A binder to the PRC barrel domain of ribosome maturation factor RimM from Frankia casuarinae faced two chemical tasks at this site. It had to cover a largely nonpolar surface of leucine, valine, isoleucine and proline side chains, and it had to accommodate the polar backbone of an exposed strand.

Target sequence: VEMWWDRDLVGLRAVTTAGMLLGHVTDIIHSPAGDLLAIGGPDGGEHLVPFVRDIVPTVDPPAGRIVVDPPPGL

Starting nanobody sequence: EVQLVESGGGVVQPGRSLRLSCAASGFTFKDYNMHWVRQAPGKGLEWIGNIFFVGITLYNPSLKSLVTISRDDSTNTLYLQMNSLRAEDTAIYYCARSDEWWVNVSNAVGDLDYWGKGTLVTVSS

A model of the two together, with the target as the first chain:
Amino acid sequence: VEMWWDRDLVGLRAVTTAGMLLGHVTDIIHSPAGDLLAIGGPDGGEHLVPFVRDIVPTVDPPAGRIVVDPPPGL
Amino acid sequence: EVQLVESGGGVVQPGRSLRLSCAASGFTFKDYNMHWVRQAPGKGLEWIGNIFFVGITLYNPSLKSLVTISRDDSTNTLYLQMNSLRAEDTAIYYCARSDEWWVNVSNAVGDLDYWGKGTLVTVSS
Repeated sequence: VEMWWDRDLVGLRAVTTAGMLLGHVTDIIHSPAGDLLAIGGPDGGEHLVPFVRDIVPTVDPPAGRIVVDPPPGL
Repeated sequence: EVQLVESGGGVVQPGRSLRLSCAASGFTFKDYNMHWVRQAPGKGLEWIGNIFFVGITLYNPSLKSLVTISRDDSTNTLYLQMNSLRAEDTAIYYCARSDEWWVNVSNAVGDLDYWGKGTLVTVSS
């Protein structure tokens, strides 16, 4: 069973499906309802996003990245 | 037109529980992150927490043990369950919508684009 540790995810580049860099993973927030990724962007903001396949379809620590598929309207 | 209408406020005795509702209309409720915010008399806004459109919740750490946020996308309704209410929980409670798919942890209130008019909760003996 393969499972990702927080330290395997922190530091990864977060890119969109179109290839745009959103930032880097800075932390993972765990809760009974699910996990959130904290992404630190170039604008200095830290944004929490749901760590679910609909939002983060690809997690690729060997490639140094995750892929984010933002919902329509943003 | 986006509308958010809170209900369920009123006078409640200390130690009791209360559930607030927020009826949403004028937008596709299931696609939006939704938040609760409160303002005690003479105080600033206090973010309570949110529920992401995917159902994950995030709470203000100081309130985490006292509140539960939920949503019912079939009825376009957001809920706030509050337990073991105390006098300091007296406040106007607001339902609000975010137009972002994320939450900015340093200023979650600043990203809220539509607010209800609020419902008053008074915790008094």

Residues are numbered sequentially along each chain, not by an antibody convention. All structures and binding outcomes were computed predictions, not measurements.

In the starting design, which served as the first lead, the binder's CDR2 loop lay around target Leu36 and Pro50. In CDR3, Val103 and Val105 formed backbone hydrogen bonds with target Leu48 and Glu46, respectively.

## Variant 1

The first variant combined I56F, W101F and N104G. Binder Ile56 had touched target Gly34, Leu36 and Pro50, Trp101 had covered a hydrophobic patch including target Val49, Val68 and Pro70, and Asn104 had met target His47.

The result was expected to be a much weaker binder and was discarded. It could not be placed reliably on the target, so contacts offered no explanation.

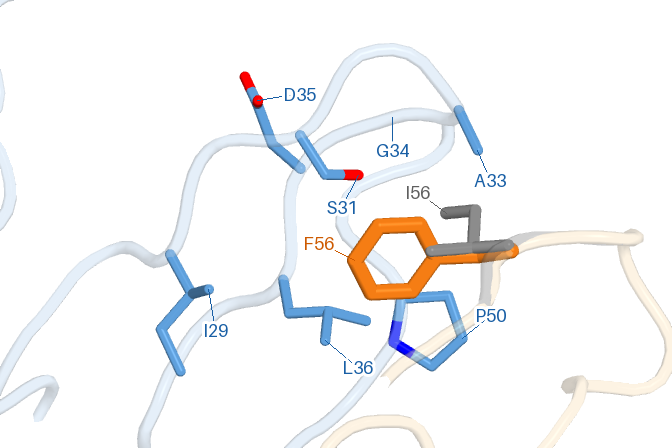
I56F laid onto the earlier pose near target Gly34, Leu36 and Pro50, with the old side chain gray, the new one orange and target residues blue. Here and below, any dashes link polar atoms that lie close in one sampled model; a bond that most other predictions lack is treated as absent in the text.

## Variant 2

Next came T57P, E100S and W101F. Binder Thr57 and Glu100 had grazed target Ala33 and Leu74, respectively, while Trp101 had contacted target Leu22, Val49, Ile55, Val68, Pro70, Pro71 and Leu74.

Expected to be a stronger binder, this variant became the current lead. Phe101 gave up Leu22 and Ile55 but held the rest of the patch, and the other two positions stayed peripheral. Proline may have stiffened CDR2, but the contacts did not explain the gain.

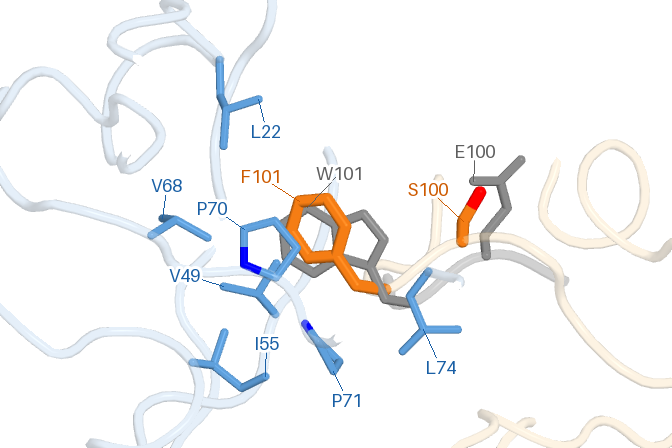
W101F and E100S with target Val49, Val68, Pro70 and Leu74.

## Variant 3

D31H altered a CDR1 residue that had brushed target Leu74, and I56F altered one that now rested on target Gly34 and Leu36.

The pair gave a predicted stronger binder and was carried forward. His31 reached target Pro72, while Phe56 spread across target Ala33, Gly34, Asp35, Leu36 and Pro50. Binder Phe101 also regained target Leu22. A flat ring probably suited the backbone left accessible by small alanine and glycine residues, although either change could have contributed.

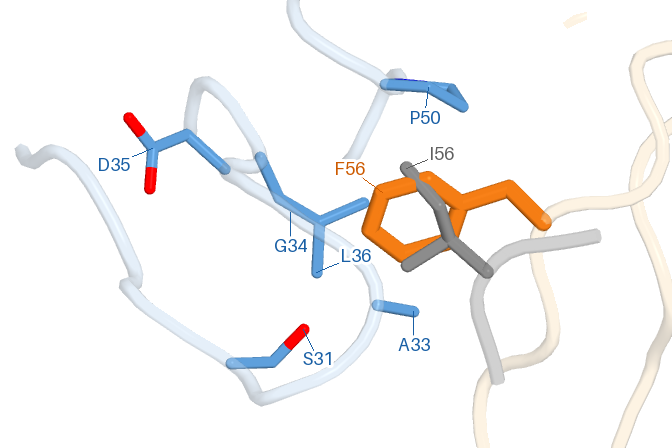
I56F beside target Ala33, Gly34, Asp35, Leu36 and Pro50.

## Variant 4

N104G, A108P and V109L all lay in CDR3. Only Asn104 had made a lasting contact, with target His47.

A stronger binder was expected, and the changes were kept. Gly104 only skimmed target Glu46 and His47, Pro108 and Leu109 made no persistent contact, and Phe101 lost target Leu74. The benefit may therefore have come from loop shape. The current lead now contained every change from variant 1, suggesting that their effect depended on the surrounding sequence.

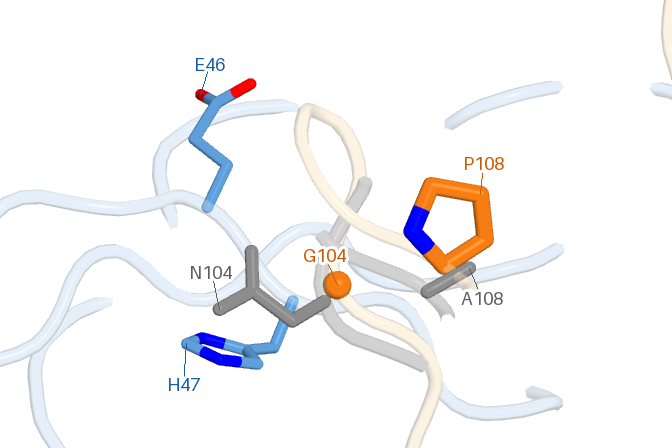
N104G and A108P with target Glu46 and His47.

## Variant 5

F56I and L109V restored starting residues, alongside D111N. Binder Phe56 had covered target Ala33 through Leu36 and Pro50, whereas the other two had no stable contacts.

This variant was expected to be a far weaker binder and was dropped. Ile56 retained only Gly34, and binder Val54, Phe101 and Trp102 also lost contacts, though Phe101 recovered target Leu74. Removal of the broad ring was the most visible candidate cause.

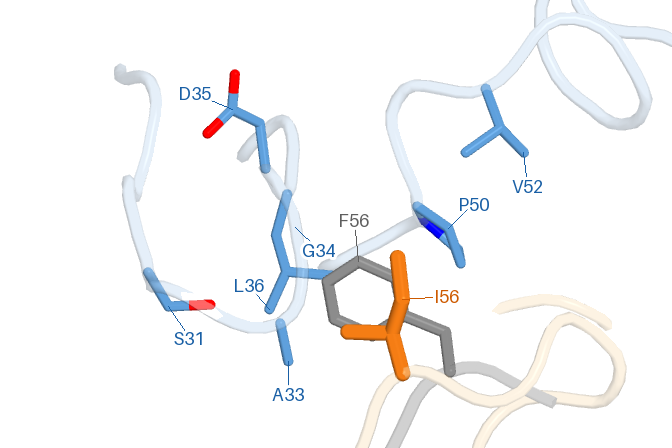
F56I near target Gly34, Leu36 and Pro50.

## Variant 6

H31F was joined by F52V and F53M. Binder His31 had touched target Pro72, Phe52 had lain against target Leu36, Val49 and Pro50, and Phe53 against target Ile55 and Pro71.

The prediction was for a much weaker binder, leaving the current lead in place. No dependable bound arrangement emerged. Removing two adjacent rings may have left CDR2 too little nonpolar surface.

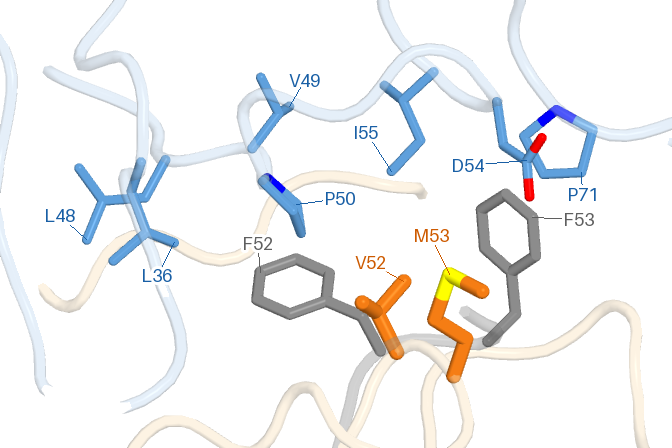
F52V and F53M laid onto the earlier pose near target Leu36, Pro50, Ile55 and Pro71.

## Variant 7

This variant carried F53M, L58V and F101Y. Binder Phe53 had contacted target Ile55 and Pro71, Leu58 had met target Leu48, and Phe101 had occupied the patch around target Val68.

It was expected to be a far weaker binder and was set aside. Its placement was uncertain. Burying a tyrosine hydroxyl among hydrocarbons could have been costly, but so could either CDR2 change.

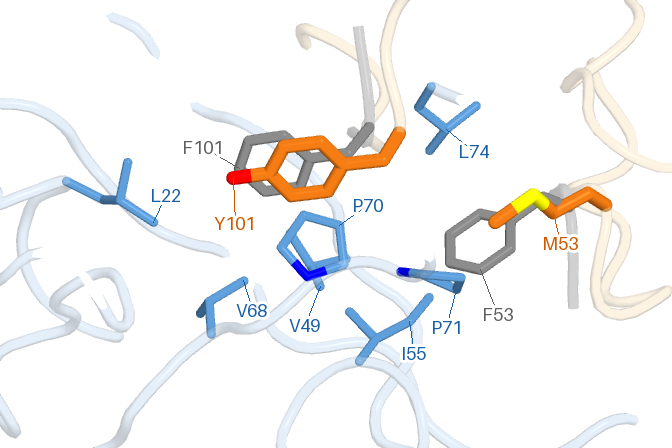
F101Y and F53M with target Val49, Ile55, Val68 and Pro71.

## Variant 8

H31F, W102M and G104Q were made together. Binder His31 had met target Pro72, Trp102 had spanned target Leu22, Ile39, His47 and Val49, and Gly104 had grazed target Glu46 and His47.

The combination was expected to be a stronger binder and became the current lead. Phe31 touched both target Pro71 and Pro72, Met102 kept His47 and Val49, and Gln104 settled against His47. Binder Phe52 also gained target Leu48. Aromatic faces often stack well on proline, which may have helped offset the narrower reach of Met102, but no change was tested alone.

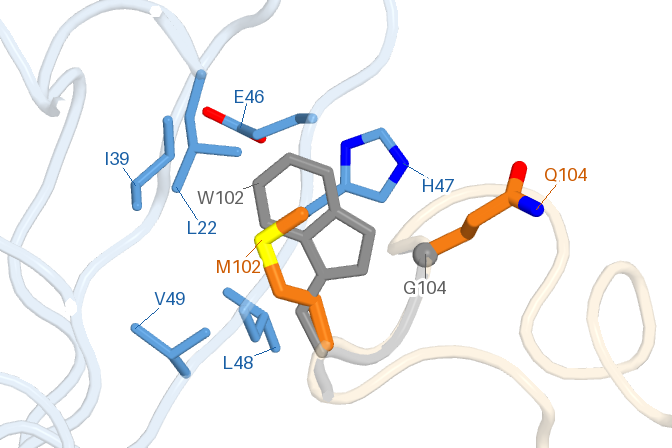
W102M and G104Q with target Leu22, Ile39, His47 and Val49.

## Variant 9

F53V and F101V exchanged rings for branched side chains. Binder Phe53 had touched target Ile55 and Pro71, and Phe101 had touched target Val49, Val68, Pro70 and Pro71.

A much weaker binder was predicted, and neither change was kept. Both valines contacted only Ile55. They were probably too short to reach the target's prolines.

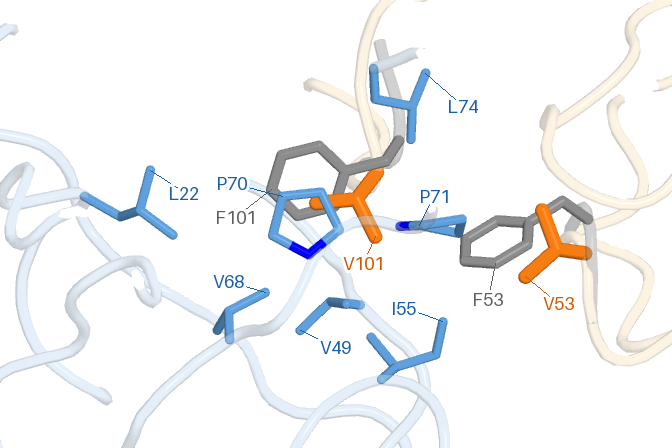
F101V and F53V with target Ile55, Val68, Pro70 and Pro71.

## Variant 10

The changes were Y32I, M102S and V103L. Binder Tyr32 had rested on target Leu74, Met102 on target His47 and Val49, and Val103 had bonded to the backbone of target Leu48.

Expected to be a far weaker binder, the variant was rejected. Ile32 still met Leu74 and Leu103 preserved the hydrogen bond, but Ser102 made only glancing contacts, and CDR2 loosened. Serine may have been too small and polar to cover Val49.

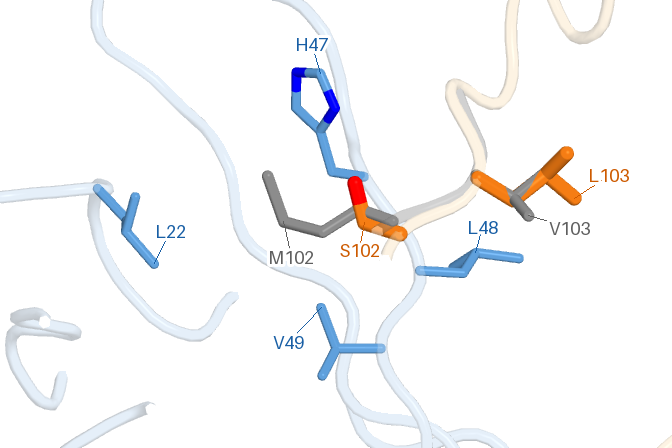
M102S and V103L beside target His47, Leu48 and Val49.

## Variant 11

F101P replaced the binder's ring on the target's Val68 patch, and Q104T replaced a residue lying against target His47.

The current lead stood, because this variant was expected to be a much weaker binder. Pro101 touched only target Pro70. Thr104 gained a hydrogen bond to His47, which apparently could not repay the lost nonpolar contact or any backbone strain from proline.

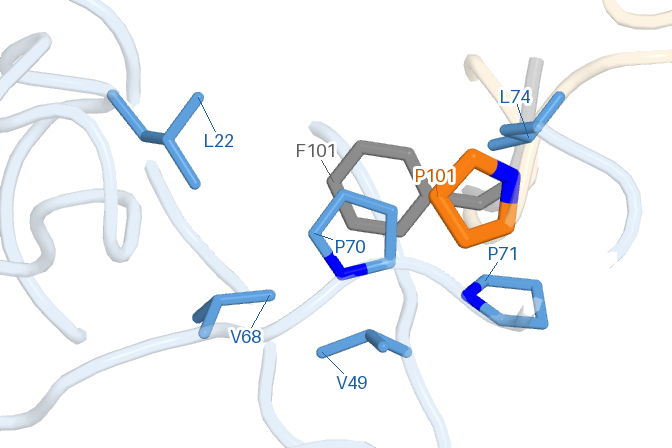
F101P with target Val49, Val68, Pro70 and Pro71.

## Variant 12

F56I, F101P and M102W followed. Binder Phe56 had covered target Ala33 through Leu36 and Pro50, Phe101 the Val68 patch, and Met102 target His47 and Val49.

A far weaker binder was expected, so none was adopted. Trp102 added target Leu22, but Ile56 lost Asp35 and Pro50, and Pro101 reached only target Ile55 and Pro70. Extra bulk at 102 seemingly could not replace the two rings.

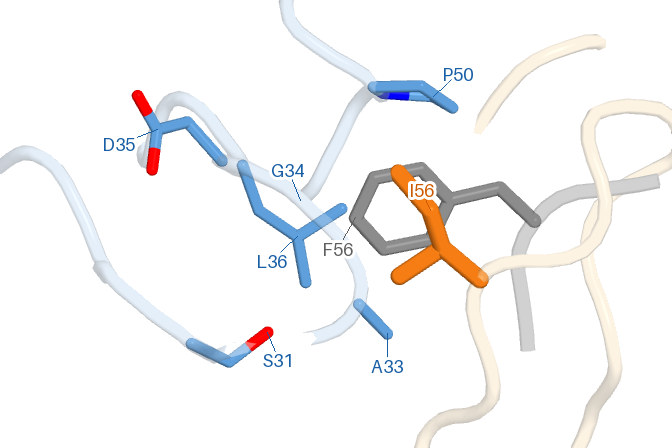
F56I beside target Ala33, Gly34, Asp35 and Leu36.

## Variant 13

F31I, F53L and F56E replaced three binder phenylalanines. These had touched, respectively, target Pro71 and Pro72, target Ile55 and Pro71, and the stretch around target Asp35.

The variant was expected to be a much weaker binder and went no further. No trustworthy complex was obtained. Besides the loss of aromatic surface, repulsion between Glu56 and Asp35 was a possible cause.

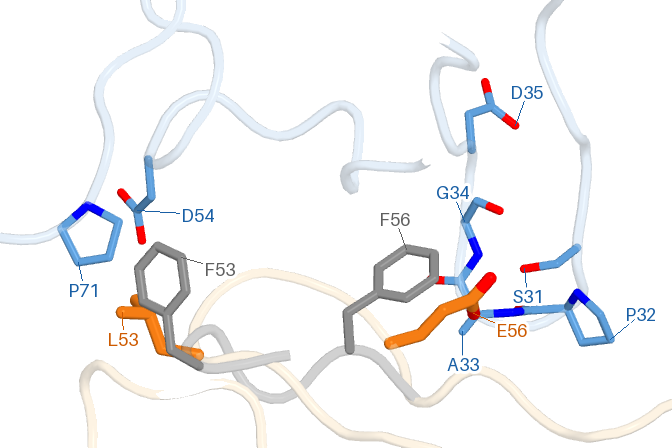
F56E and F53L laid onto the earlier pose near target Gly34, Asp35 and Pro71.

## Variant 14

V54Y and F56M were combined with D99I. Binder Val54 had contacted target Pro50 and Ile55, Phe56 had extended from target Ala33 to Leu36 and onto Pro50, and Asp99 had brushed target Leu74.

These changes yielded a predicted far weaker binder and were discarded. Tyr54 met target Val52 and Ile55, Met56 kept Ala33, Gly34 and Leu36, and Ile99 stayed marginal. Neither altered CDR2 residue now touched Pro50, which may have mattered.

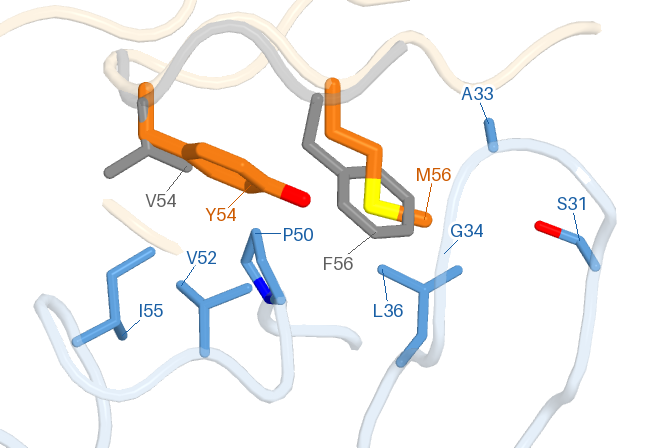
F56M and V54Y with target Leu36, Pro50, Val52 and Ile55.

## Variant 15

This variant introduced F52L, F56Y and M102N. Binder Phe52 had bridged target Leu36, Leu48, Val49 and Pro50, Phe56 had lain over the target's Gly34 loop, and Met102 against target His47 and Val49.

It was expected to be a much weaker binder, and the current lead remained. Its binding position was unresolved, so the cost of adding polar groups and shrinking residue 52 could only be surmised.

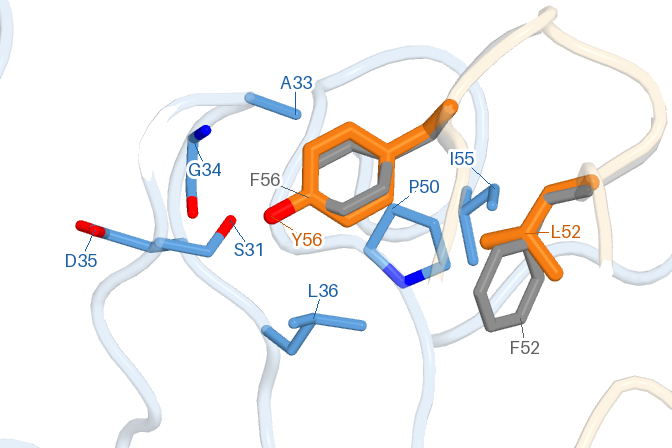
F56Y and F52L laid onto the earlier pose near target Gly34, Leu36 and Pro50.

## Variant 16

F31M altered the binder's contact with target Pro71 and Pro72, and F56S its contact with the target's Gly34 loop and Pro50.

The expected result was a far weaker binder, and both changes were dropped. Met31 merely brushed the two prolines, and Ser56 only grazed target Ala33. The rings had probably helped secure both regions.

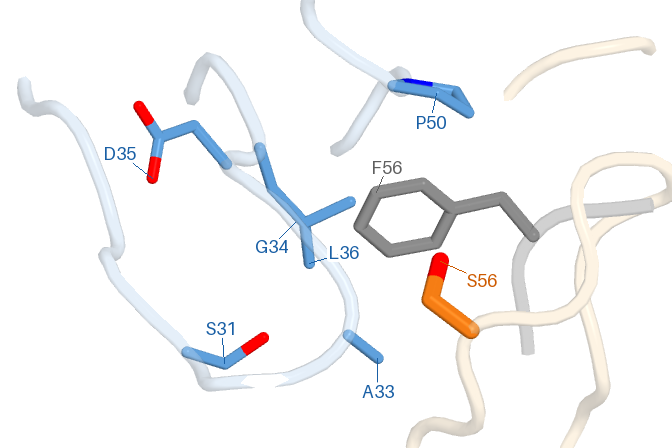
F56S near target Ala33, Gly34, Leu36 and Pro50.

## Variant 17

F56L, F101M and M102G replaced binder residues that had covered, respectively, the target's Gly34 loop, its Val68 patch, and its His47 and Val49.

This variant was expected to be a much weaker binder and was not kept. Leu56 held only Gly34, Met101 only target Val68 and Pro70, and Gly102 made faint contacts. A new hydrogen bond from binder Asp111 to target His47 apparently did not compensate.

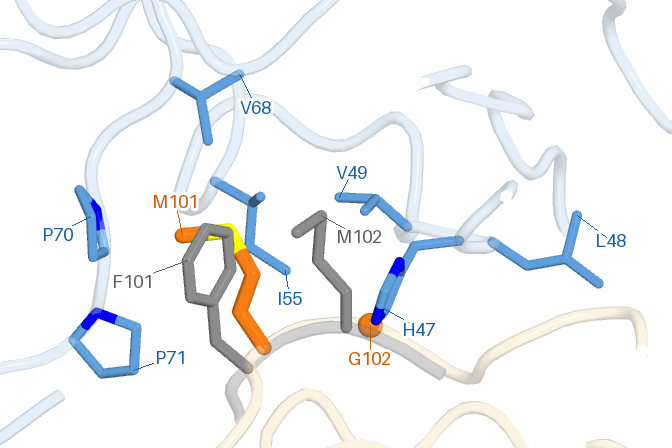
F101M and M102G with target His47, Val49, Val68 and Pro70.

## The resulting design

Variant 8 was the best overall and was expected to be a far stronger binder than the start, with a confidently modelled interface. It carried D31F, I56F, T57P, E100S, W101F, W102M, N104Q, A108P and V109L.

Final sequence: EVQLVESGGGVVQPGRSLRLSCAASGFTFKFYNMHWVRQAPGKGLEWIGNIFFVGFPLYNPSLKSLVTISRDDSTNTLYLQMNSLRAEDTAIYYCARSDSFMVQVSNPLGDLDYWGKGTLVTVSS

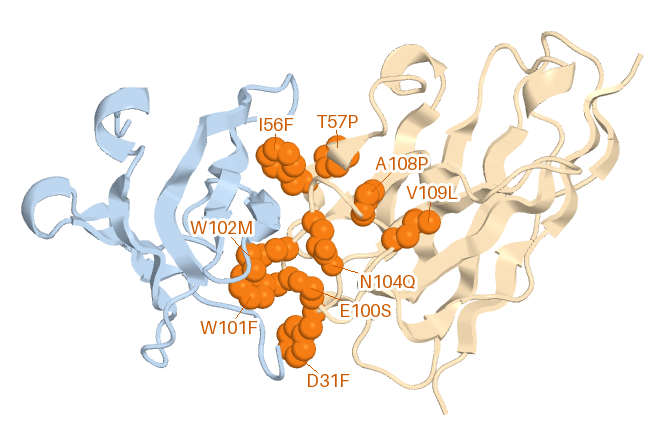
The final complex, with the target pale blue, the binder pale orange and side chains that differ from the start as orange spheres.

The predictions favored broad nonpolar side chains arranged around a backbone pairing. Binder Phe56 covered the target's Gly34 loop and Pro50, Phe101 occupied the Val68 patch, Phe52 bridged target Leu36 and Pro50, and Phe31 and Phe53 met target Pro71. Binder Val103 and Val105 hydrogen-bonded to the target strand, with a long hydrophobic residue such as Met102 alongside. Position 104 appeared more permissive, since leads held asparagine, glycine or glutamine there.

The predictions disfavored variants that removed the rings at binder positions 52, 53, 56 or 101, added a hydroxyl at 56 or 101, or put a small or polar residue at 102. New hydrogen bonds to target His47 did not rescue lost nonpolar contact. Because the changes always came in groups, each of these preferences remained an inference.